# Shaping a nanobody against an ABM domain-containing protein

A phenylalanine followed by a pair of aspartates marks this site on the target, an ABM domain-containing protein. Its aromatic ring belongs to a surface built mostly from strands, where hydrophobic side chains lie among acidic and polar ones.

Target sequence: MIARIWSAIATEKGAEAYRSHFEGSVVPSLRSVPGHRGAYLMERDSEGSVEIEVVTLWESMAAIRAFAGSDVDTAVVEPAARAALTGFDDTVTHFTVAVDTVQ

Starting nanobody (VHH) sequence: EVQLLESGGGLVQPGGSLRLSCAASGFFISFFLTSWVRQAPGKGPEWVSGIRGSNGNIYYADSVKGRFTISRDNSKNTLYLQMNSLRAEDTAVYYCAKTLRVGSDFTTIWRGQGTLVTVSS

Backbone model:
Amino acid sequence: MIARIWSAIATEKGAEAYRSHFEGSVVPSLRSVPGHRGAYLMERDSEGSVEIEVVTLWESMAAIRAFAGSDVDTAVVEPAARAALTGFDDTVTHFTVAVDTVQ
Amino acid sequence: EVQLLESGGGLVQPGGSLRLSCAASGFFISFFLTSWVRQAPGKGPEWVSGIRGSNGNIYYADSVKGRFTISRDNSKNTLYLQMNSLRAEDTAVYYCAKTLRVGSDFTTIWRGQGTLVTVSS
């Protein structure tokens, strides 16, 4: 299993908009992608802004390529996400999930 | 919570060297893009150098290439900046930062209190 990690930053209002976009568009879209296993949208206060970390879980790098295209390290950032965010990383990182204890 | 604690600043003559350190907590530098950002008196922030934790890719501003070396110790969760051949123009408060990269632009998520570097003859 592969963890794909992406970072962004928003205002409080932007984070609310991003949550709505994530739940309304991103989650349903990911459910239709073969090999997608789950996701976390995580938030932390950053001096009046909101730090955002998104983790998506995948069976394989091949499944990620089907989702993200051949340049797998490039973030997939939809227009609604760009509009909600103050900034985002155009690069994602991938980790092999060596141990998974989630119940 | 996130803390970034910079040290190693001071007064140095032109042509001299300093080594800055940054102890990070609240995130792992081995997972994220961490950078040095400086702010000279009366000027806006200038990104200096960064290292992407997950793959080790290193980036420098043109103004410091060949003079500054970024490095890290993942076991101590600590970022370093070796500054050589210092010039008066390098005088600034230097911040350690967790940053994002979009193209050639860098955005700060978190930064520390900074450490003052003064280069004066």

All structures and mutation outcomes here come from a computed prediction of the interface, not from measurement. Numbering runs sequentially along each chain, and residues belong to the binder unless marked as the target's.

At the start, CDR3 reaches from target F88, D89 and D90 across target I9 to target S46 and E51. CDR1 touches target R44, E53 and F95, while CDR2 meets target D89, T91 and T93. Each variant is built on the best design so far, called the baseline, and compared with it.

## CDR3 beside target S46 and E51

Variant 1 is I109N. I109 rests against target I9 and E51, and its backbone hydrogen-bonds to target S46. Is binding predicted to be lost with this mutation?

Result: Yes, predicted binding declines, and the baseline stays. The variant cannot be placed reliably on the target. Asparagine's polar amide is probably a poor substitute for hydrocarbon beside target I9.

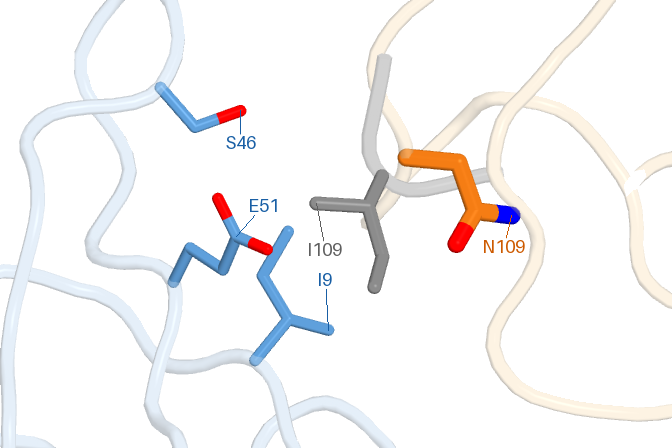
I109N laid onto the earlier design's pose near target I9, S46 and E51, with the old side chain gray, the new one orange and target residues blue. Dashes in these pictures mark polar contacts in a single prediction; the description keeps to bonds found in a majority of the models.

Variant 2 is I109A+W110Y. Next to I109 and its contacts with target I9 and E51, W110 lies against target D45 and S46 and hydrogen-bonds to target E51. Would the pair help or hurt the modelled interaction?

Result: It hurts, and neither mutation is kept. No dependable binding geometry emerges. Alanine would remove much of isoleucine's packing surface, though the tyrosine's share cannot be separated out.

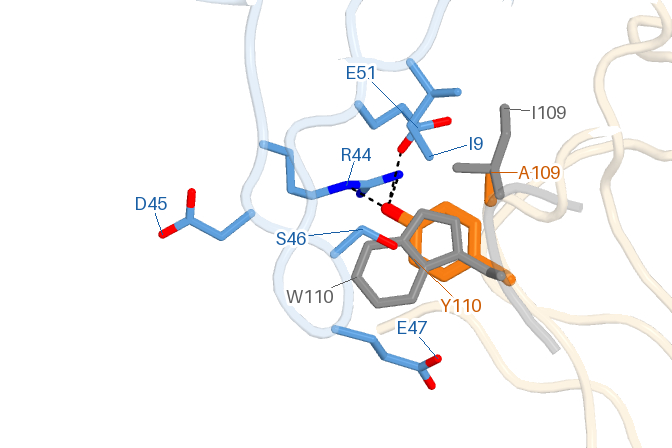
I109A+W110Y with target I9, R44, D45, S46, E47 and E51.

Variant 3 is V102T+W110Y. V102 leans on target F88, while W110 meets target D45, S46 and E51. Is this variant expected to bind more tightly than the baseline?

Result: Yes, predicted binding is tighter, and both mutations enter the baseline. T102 still touches target F88 and adds a hydrogen bond to its backbone. Y110 hydrogen-bonds to target R44 and E51 and rests on the latter. Elsewhere, G26 loses its bond to target R44, and both F32's packing and K98's salt bridge with target E53 disappear. Threonine offers valine's shape with a hydroxyl, a plausible advantage, but either mutation could be responsible.

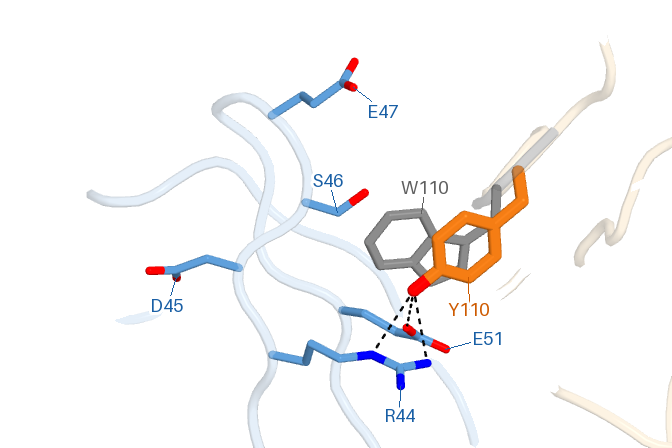
W110Y with target R44, D45, S46, E47 and E51.

## The patch around target F88 and its flanks

Variant 4 is L100N. L100 nestles among target S7, A8, I9, F88 and D89. How would you characterise the predicted outcome?

Result: Predicted binding is severely impaired, and leucine stays. The variant has no trustworthy placement. Leucine spans separate stretches of the target chain, and an amide there would probably shed water without gaining enough hydrogen bonds in return.

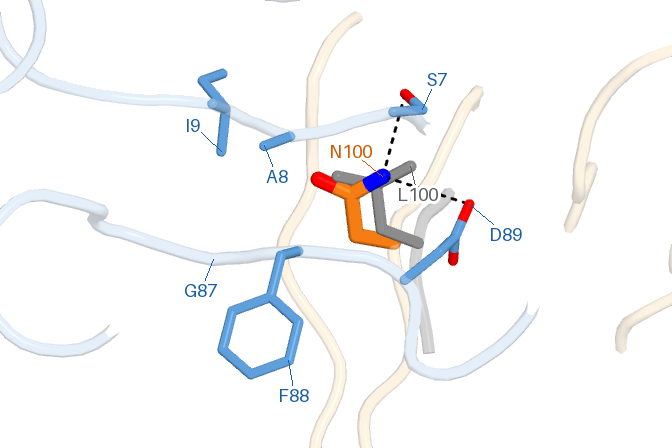
L100N among target S7, A8, I9, G87, F88 and D89.

Variant 5 is F31N+L100F. In CDR1, F31 touches target F95, while L100 occupies the patch by target I9 and F88. Does the prediction show binding being lost?

Result: Yes, predicted binding falls sharply, and the baseline stands. The new contacts are uncertain. Phenylalanine may be too bulky for leucine's place, and asparagine may give up hydrophobic contact with target F95.

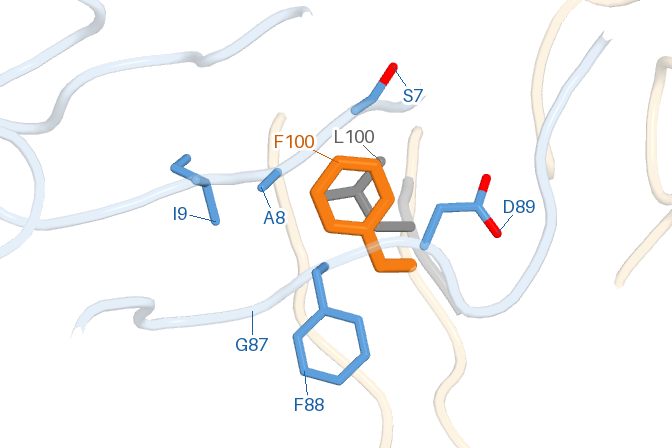
L100F among target S7, A8, I9, G87, F88 and D89.

Variant 6 is R52Q+G103A. In CDR2, R52 forms a salt bridge with target D89 and lies against target T91. The backbone of G103 hydrogen-bonds to target D90. Should these mutations help or hurt?

Result: They hurt predicted binding badly and are dropped. The modelled complex has no reliable arrangement. Neutral glutamine cannot form the salt bridge, and alanine may restrict a backbone shape that glycine allows. Either could explain the loss.

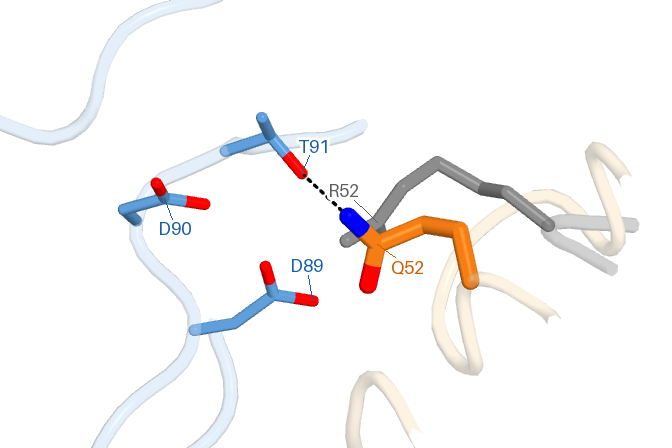
R52Q beside target D89, D90 and T91.

Variant 7 is F31M+Y110M. F31 contacts target F95, and Y110 hydrogen-bonds to target R44 and E51. Does this variant bind more tightly than the baseline in the prediction?

Result: No, it is predicted to bind about as tightly, so the baseline is retained. M31 keeps the contact with target F95, whereas M110 finds no lasting partner. Tyrosine's hydrogen bonds thus seem dispensable, unless M31 compensates for them.

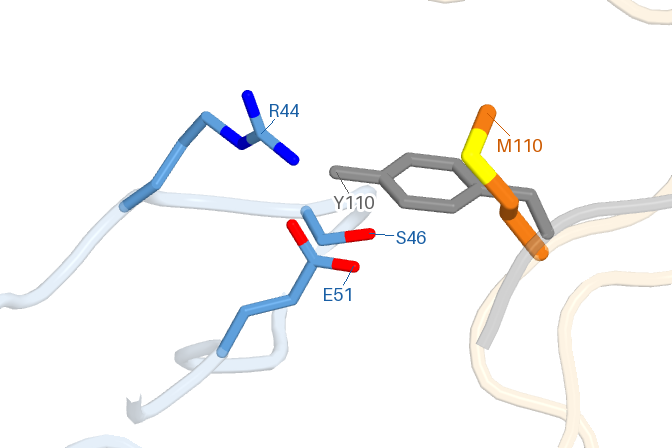
Y110M near target R44, S46 and E51.

Variant 8 is F31M+L100A. F31 sits against target F95, and L100 against target S7 through I9, F88 and D89. What binding outcome would you expect?

Result: Computed binding is greatly impaired, with no credible docked position, and the pair is set aside. Since F31M was tolerated in variant 7, suspicion falls on alanine, which would leave much of leucine's space empty.

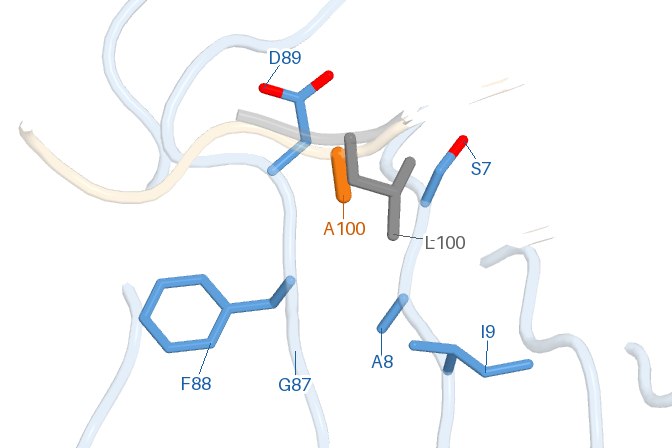
L100A among target S7, A8, I9, G87, F88 and D89.

Variant 9 is F31L+L100F, which exchanges the side chain facing target F95 with the one facing target I9 and F88. Is a loss of binding predicted?

Result: Yes, a large predicted loss, and the baseline holds. The contacts again cannot be assigned. Position 31 remains hydrophobic here, unlike in variant 5, so the shared L100F is the likelier cause. Shape appears to matter at position 100 as well as hydrophobicity.

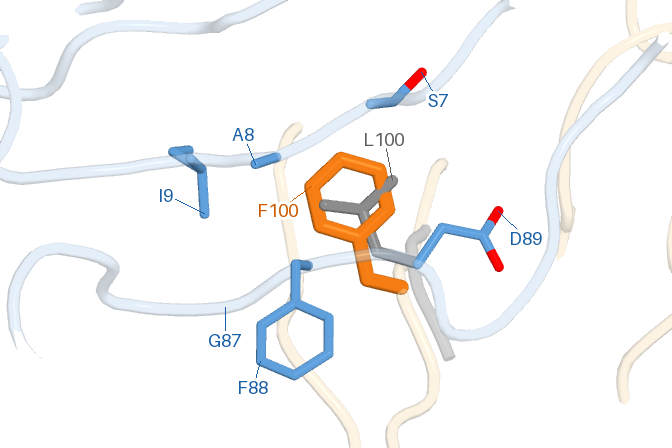
L100F with target S7, A8, I9, G87, F88 and D89.

## Loops along target G87 to T91

Variant 10 is R101K. In CDR3, R101 makes a backbone-to-backbone hydrogen bond with target D90. Would lysine help or hurt the interaction?

Result: It helps predicted binding, and K101 joins the baseline. The backbone bond and the positive charge both persist, so the contacts do not explain the gain.

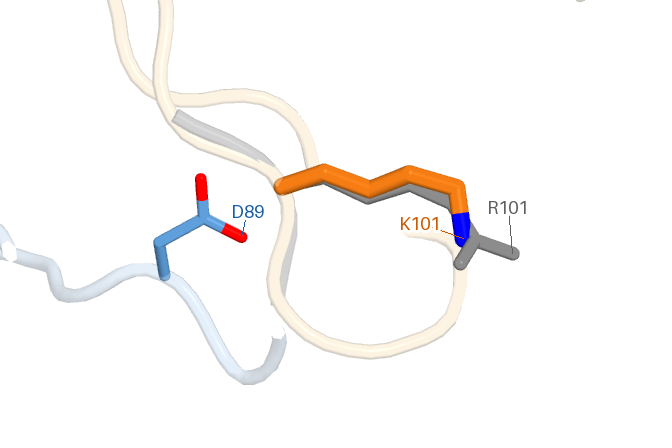
R101K beside target D89.

Variant 11 is T107N. In CDR3, T107 only grazes target I9 and G87. Should this variant bind more tightly than the baseline?

Result: No, it is predicted to bind far less tightly, and threonine stays. N107 brushes target I9, T86, G87 and F88, contacts too faint to account for such a drop. Threonine's branched side chain may help to shape the loop.

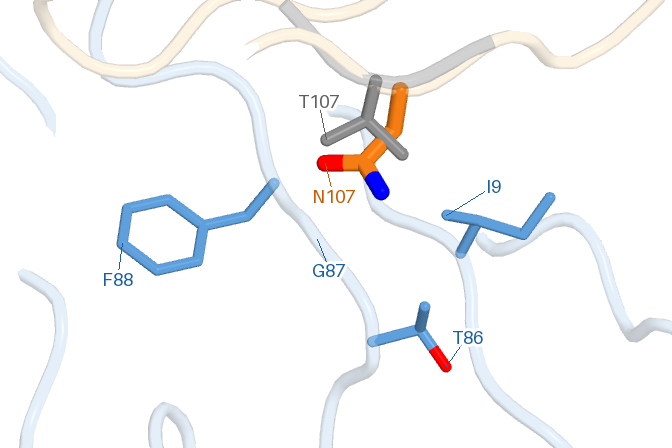
T107N near target I9, T86, G87 and F88.

Variant 12 is T102R. T102 rests on target F88 and hydrogen-bonds to its backbone. How would you describe the effect on binding?

Result: Predicted binding is impaired, so T102 remains. Arginine still touches target F88, but it lacks the hydrogen bond and brings a positive charge near target R82. Both changes probably contribute.

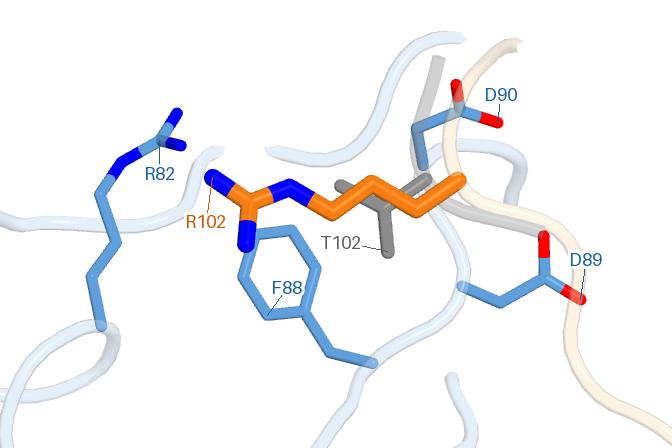
T102R with target R82, F88, D89 and D90.

Variant 13 is F32K+R52K. In this baseline, F32 of CDR1 just skims target S7 and E53, while R52 pairs with target D89 and touches target T91. Is binding lost with these lysines?

Result: Yes, modelled binding weakens, and neither is kept. K32 hydrogen-bonds to target S7 and forms a salt bridge with target E53. K52 preserves arginine's contacts and adds a hydrogen bond to target T91, but L100 loses touch with target D89. The new polar bonds may not repay the cost of stripping water from lysine or shifting the leucine.

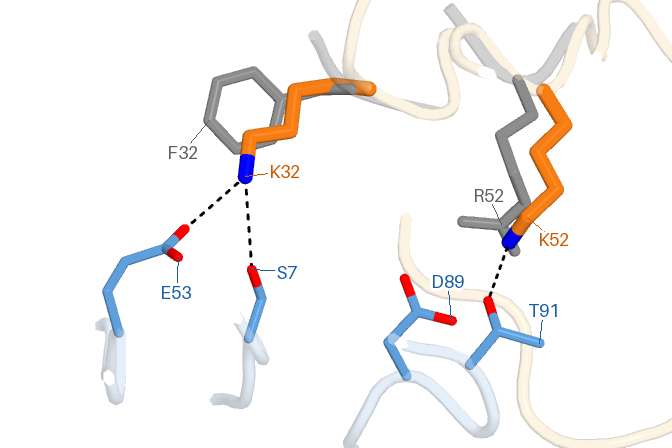
F32K+R52K with target S7, E53, D89 and T91.

## CDR1 and CDR3 across the strands

Variant 14 is F31I+Y110W. F31 now has no persistent target contact. Y110 lies against target S46 and E51 and hydrogen-bonds to the latter. Would this pair help or hurt?

Result: It helps in the prediction, and both mutations are carried forward. I31 meets target F95, and W110 covers target R44, D45 and S46 while bonding to target E51. G26 regains its bond to target R44, K98 regains its salt bridge with target E53, and S54 adds a hydrogen bond to target T93. The whole binder may be better seated, though neither mutation can be credited alone.

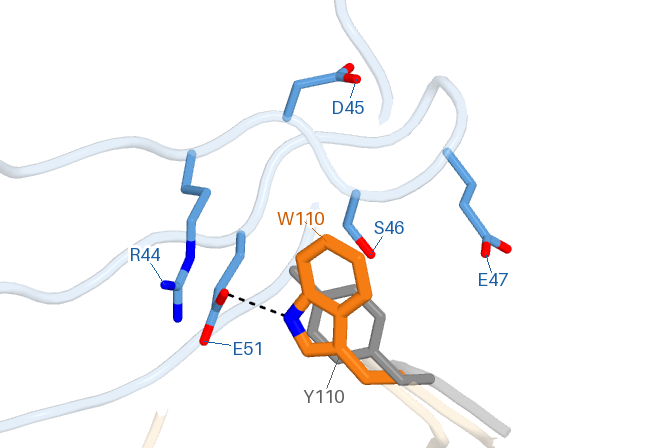
Y110W with target R44, D45, S46, E47 and E51.

Variant 15 is L100Y+T102V. L100 fills the patch by target I9 and F88, and T102 bonds to the backbone of target F88. Is tighter binding than the baseline's expected?

Result: No, predicted binding is much weaker, and the baseline is unchanged. No convincing complex is obtained. Tyrosine probably crowds leucine's place, echoing the phenylalanine variants, and valine lacks threonine's hydroxyl.

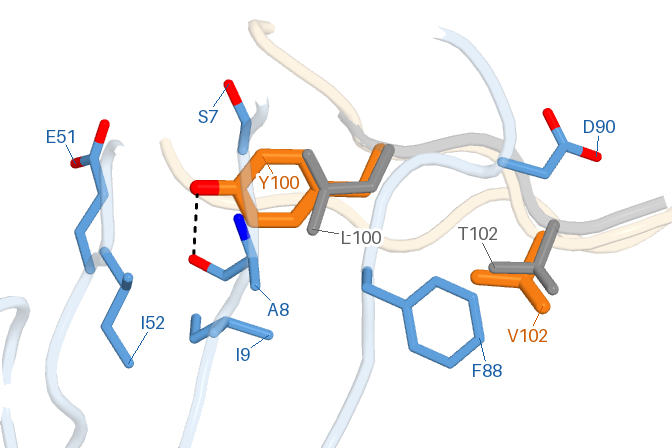
L100Y+T102V with target S7, A8, I9, E51, F88 and D90.

Variant 16 is T102V+I109L. T102 engages target F88, while I109 contacts target I9 and E51 and bonds through its backbone to target S46. How would you characterise the binding outcome?

Result: Predicted binding is heavily impaired, and both mutations are discarded. The binder's position is unresolved. Valine was compatible with the starting complex, which suggests that leucine's different branching adds to any cost of losing the hydroxyl.

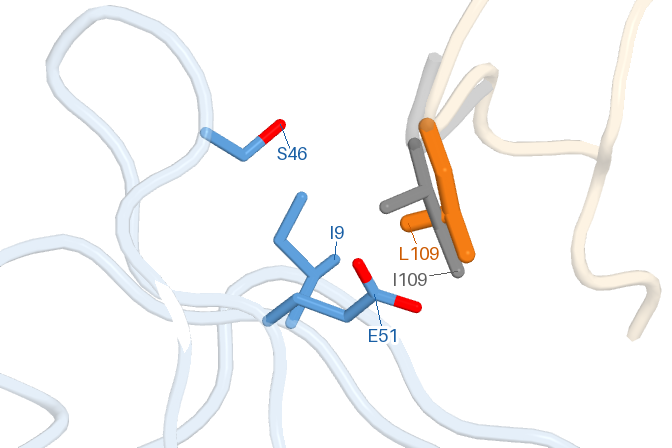
I109L beside target I9, S46 and E51.

Variant 17 is G26E+I109L. In CDR1, the backbone of G26 hydrogen-bonds to target R44, and I109 meets target I9, S46 and E51. Is binding predicted to be lost?

Result: Yes, predicted binding drops steeply, and the baseline stays. L109 keeps isoleucine's contacts, but E26 loses the backbone bond and scarcely reaches target R44 despite their opposite charges. F32 also leaves target E53, L100 leaves target I9, and S54 loses its hydrogen bond to target T93. Either mutation might have shifted the binder.

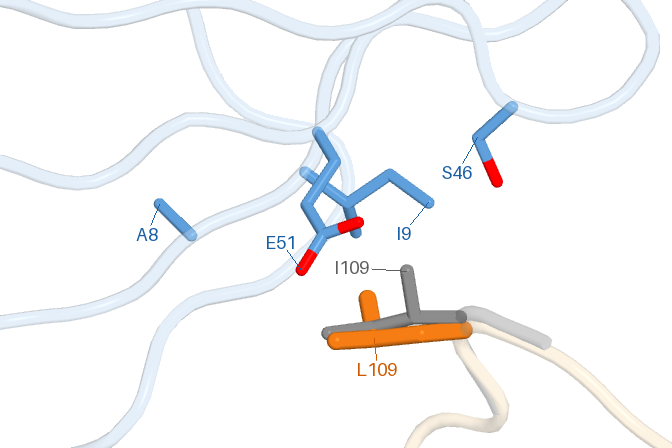
I109L beside target A8, I9, S46 and E51.

## The whole interface

The best design is variant 14, which differs from the start by F31I+R101K+V102T. Its predicted binding is far better than the start's, and its modelled interface carries moderate confidence.

Final sequence: EVQLLESGGGLVQPGGSLRLSCAASGFFISIFLTSWVRQAPGKGPEWVSGIRGSNGNIYYADSVKGRFTISRDNSKNTLYLQMNSLRAEDTAVYYCAKTLKTGSDFTTIWRGQGTLVTVSS

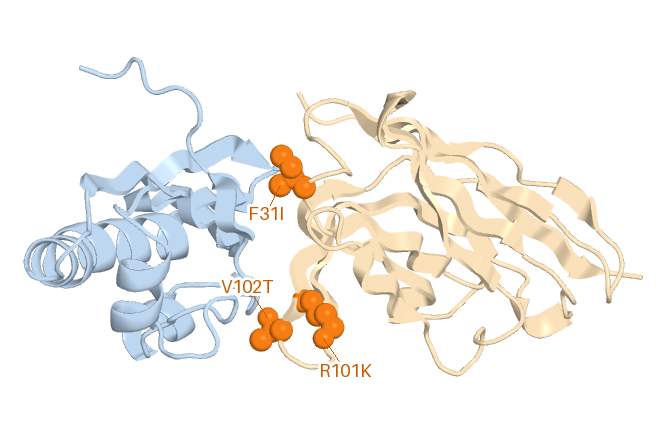
The final complex, with the target pale blue, the binder pale orange and the side chains that differ from the start as orange spheres.

The predictions favor closely fitted aliphatic side chains in CDR3: leucine at 100 against target I9 and F88, and isoleucine at 109 against target I9 and E51. Every variant that replaces either fares worse, although only the asparagine mutations are tested alone. Nearby, they favor lysine at 101, threonine at 102 for its bond to the backbone of target F88, and threonine at 107 despite its light contact.

Around this core, the favored design sets hydrophobic I31 against target F95 and W110 over target R44 to S46, though both positions tolerate some variation. It pairs R52 with target D89 and K98 with target E51 and E53, and it keeps the backbone hydrogen bonds of G26 and G103. The predictions argue against polar, tiny or aromatic side chains at 100, arginine at 102 near target R82, and assuming that an added salt bridge will strengthen binding.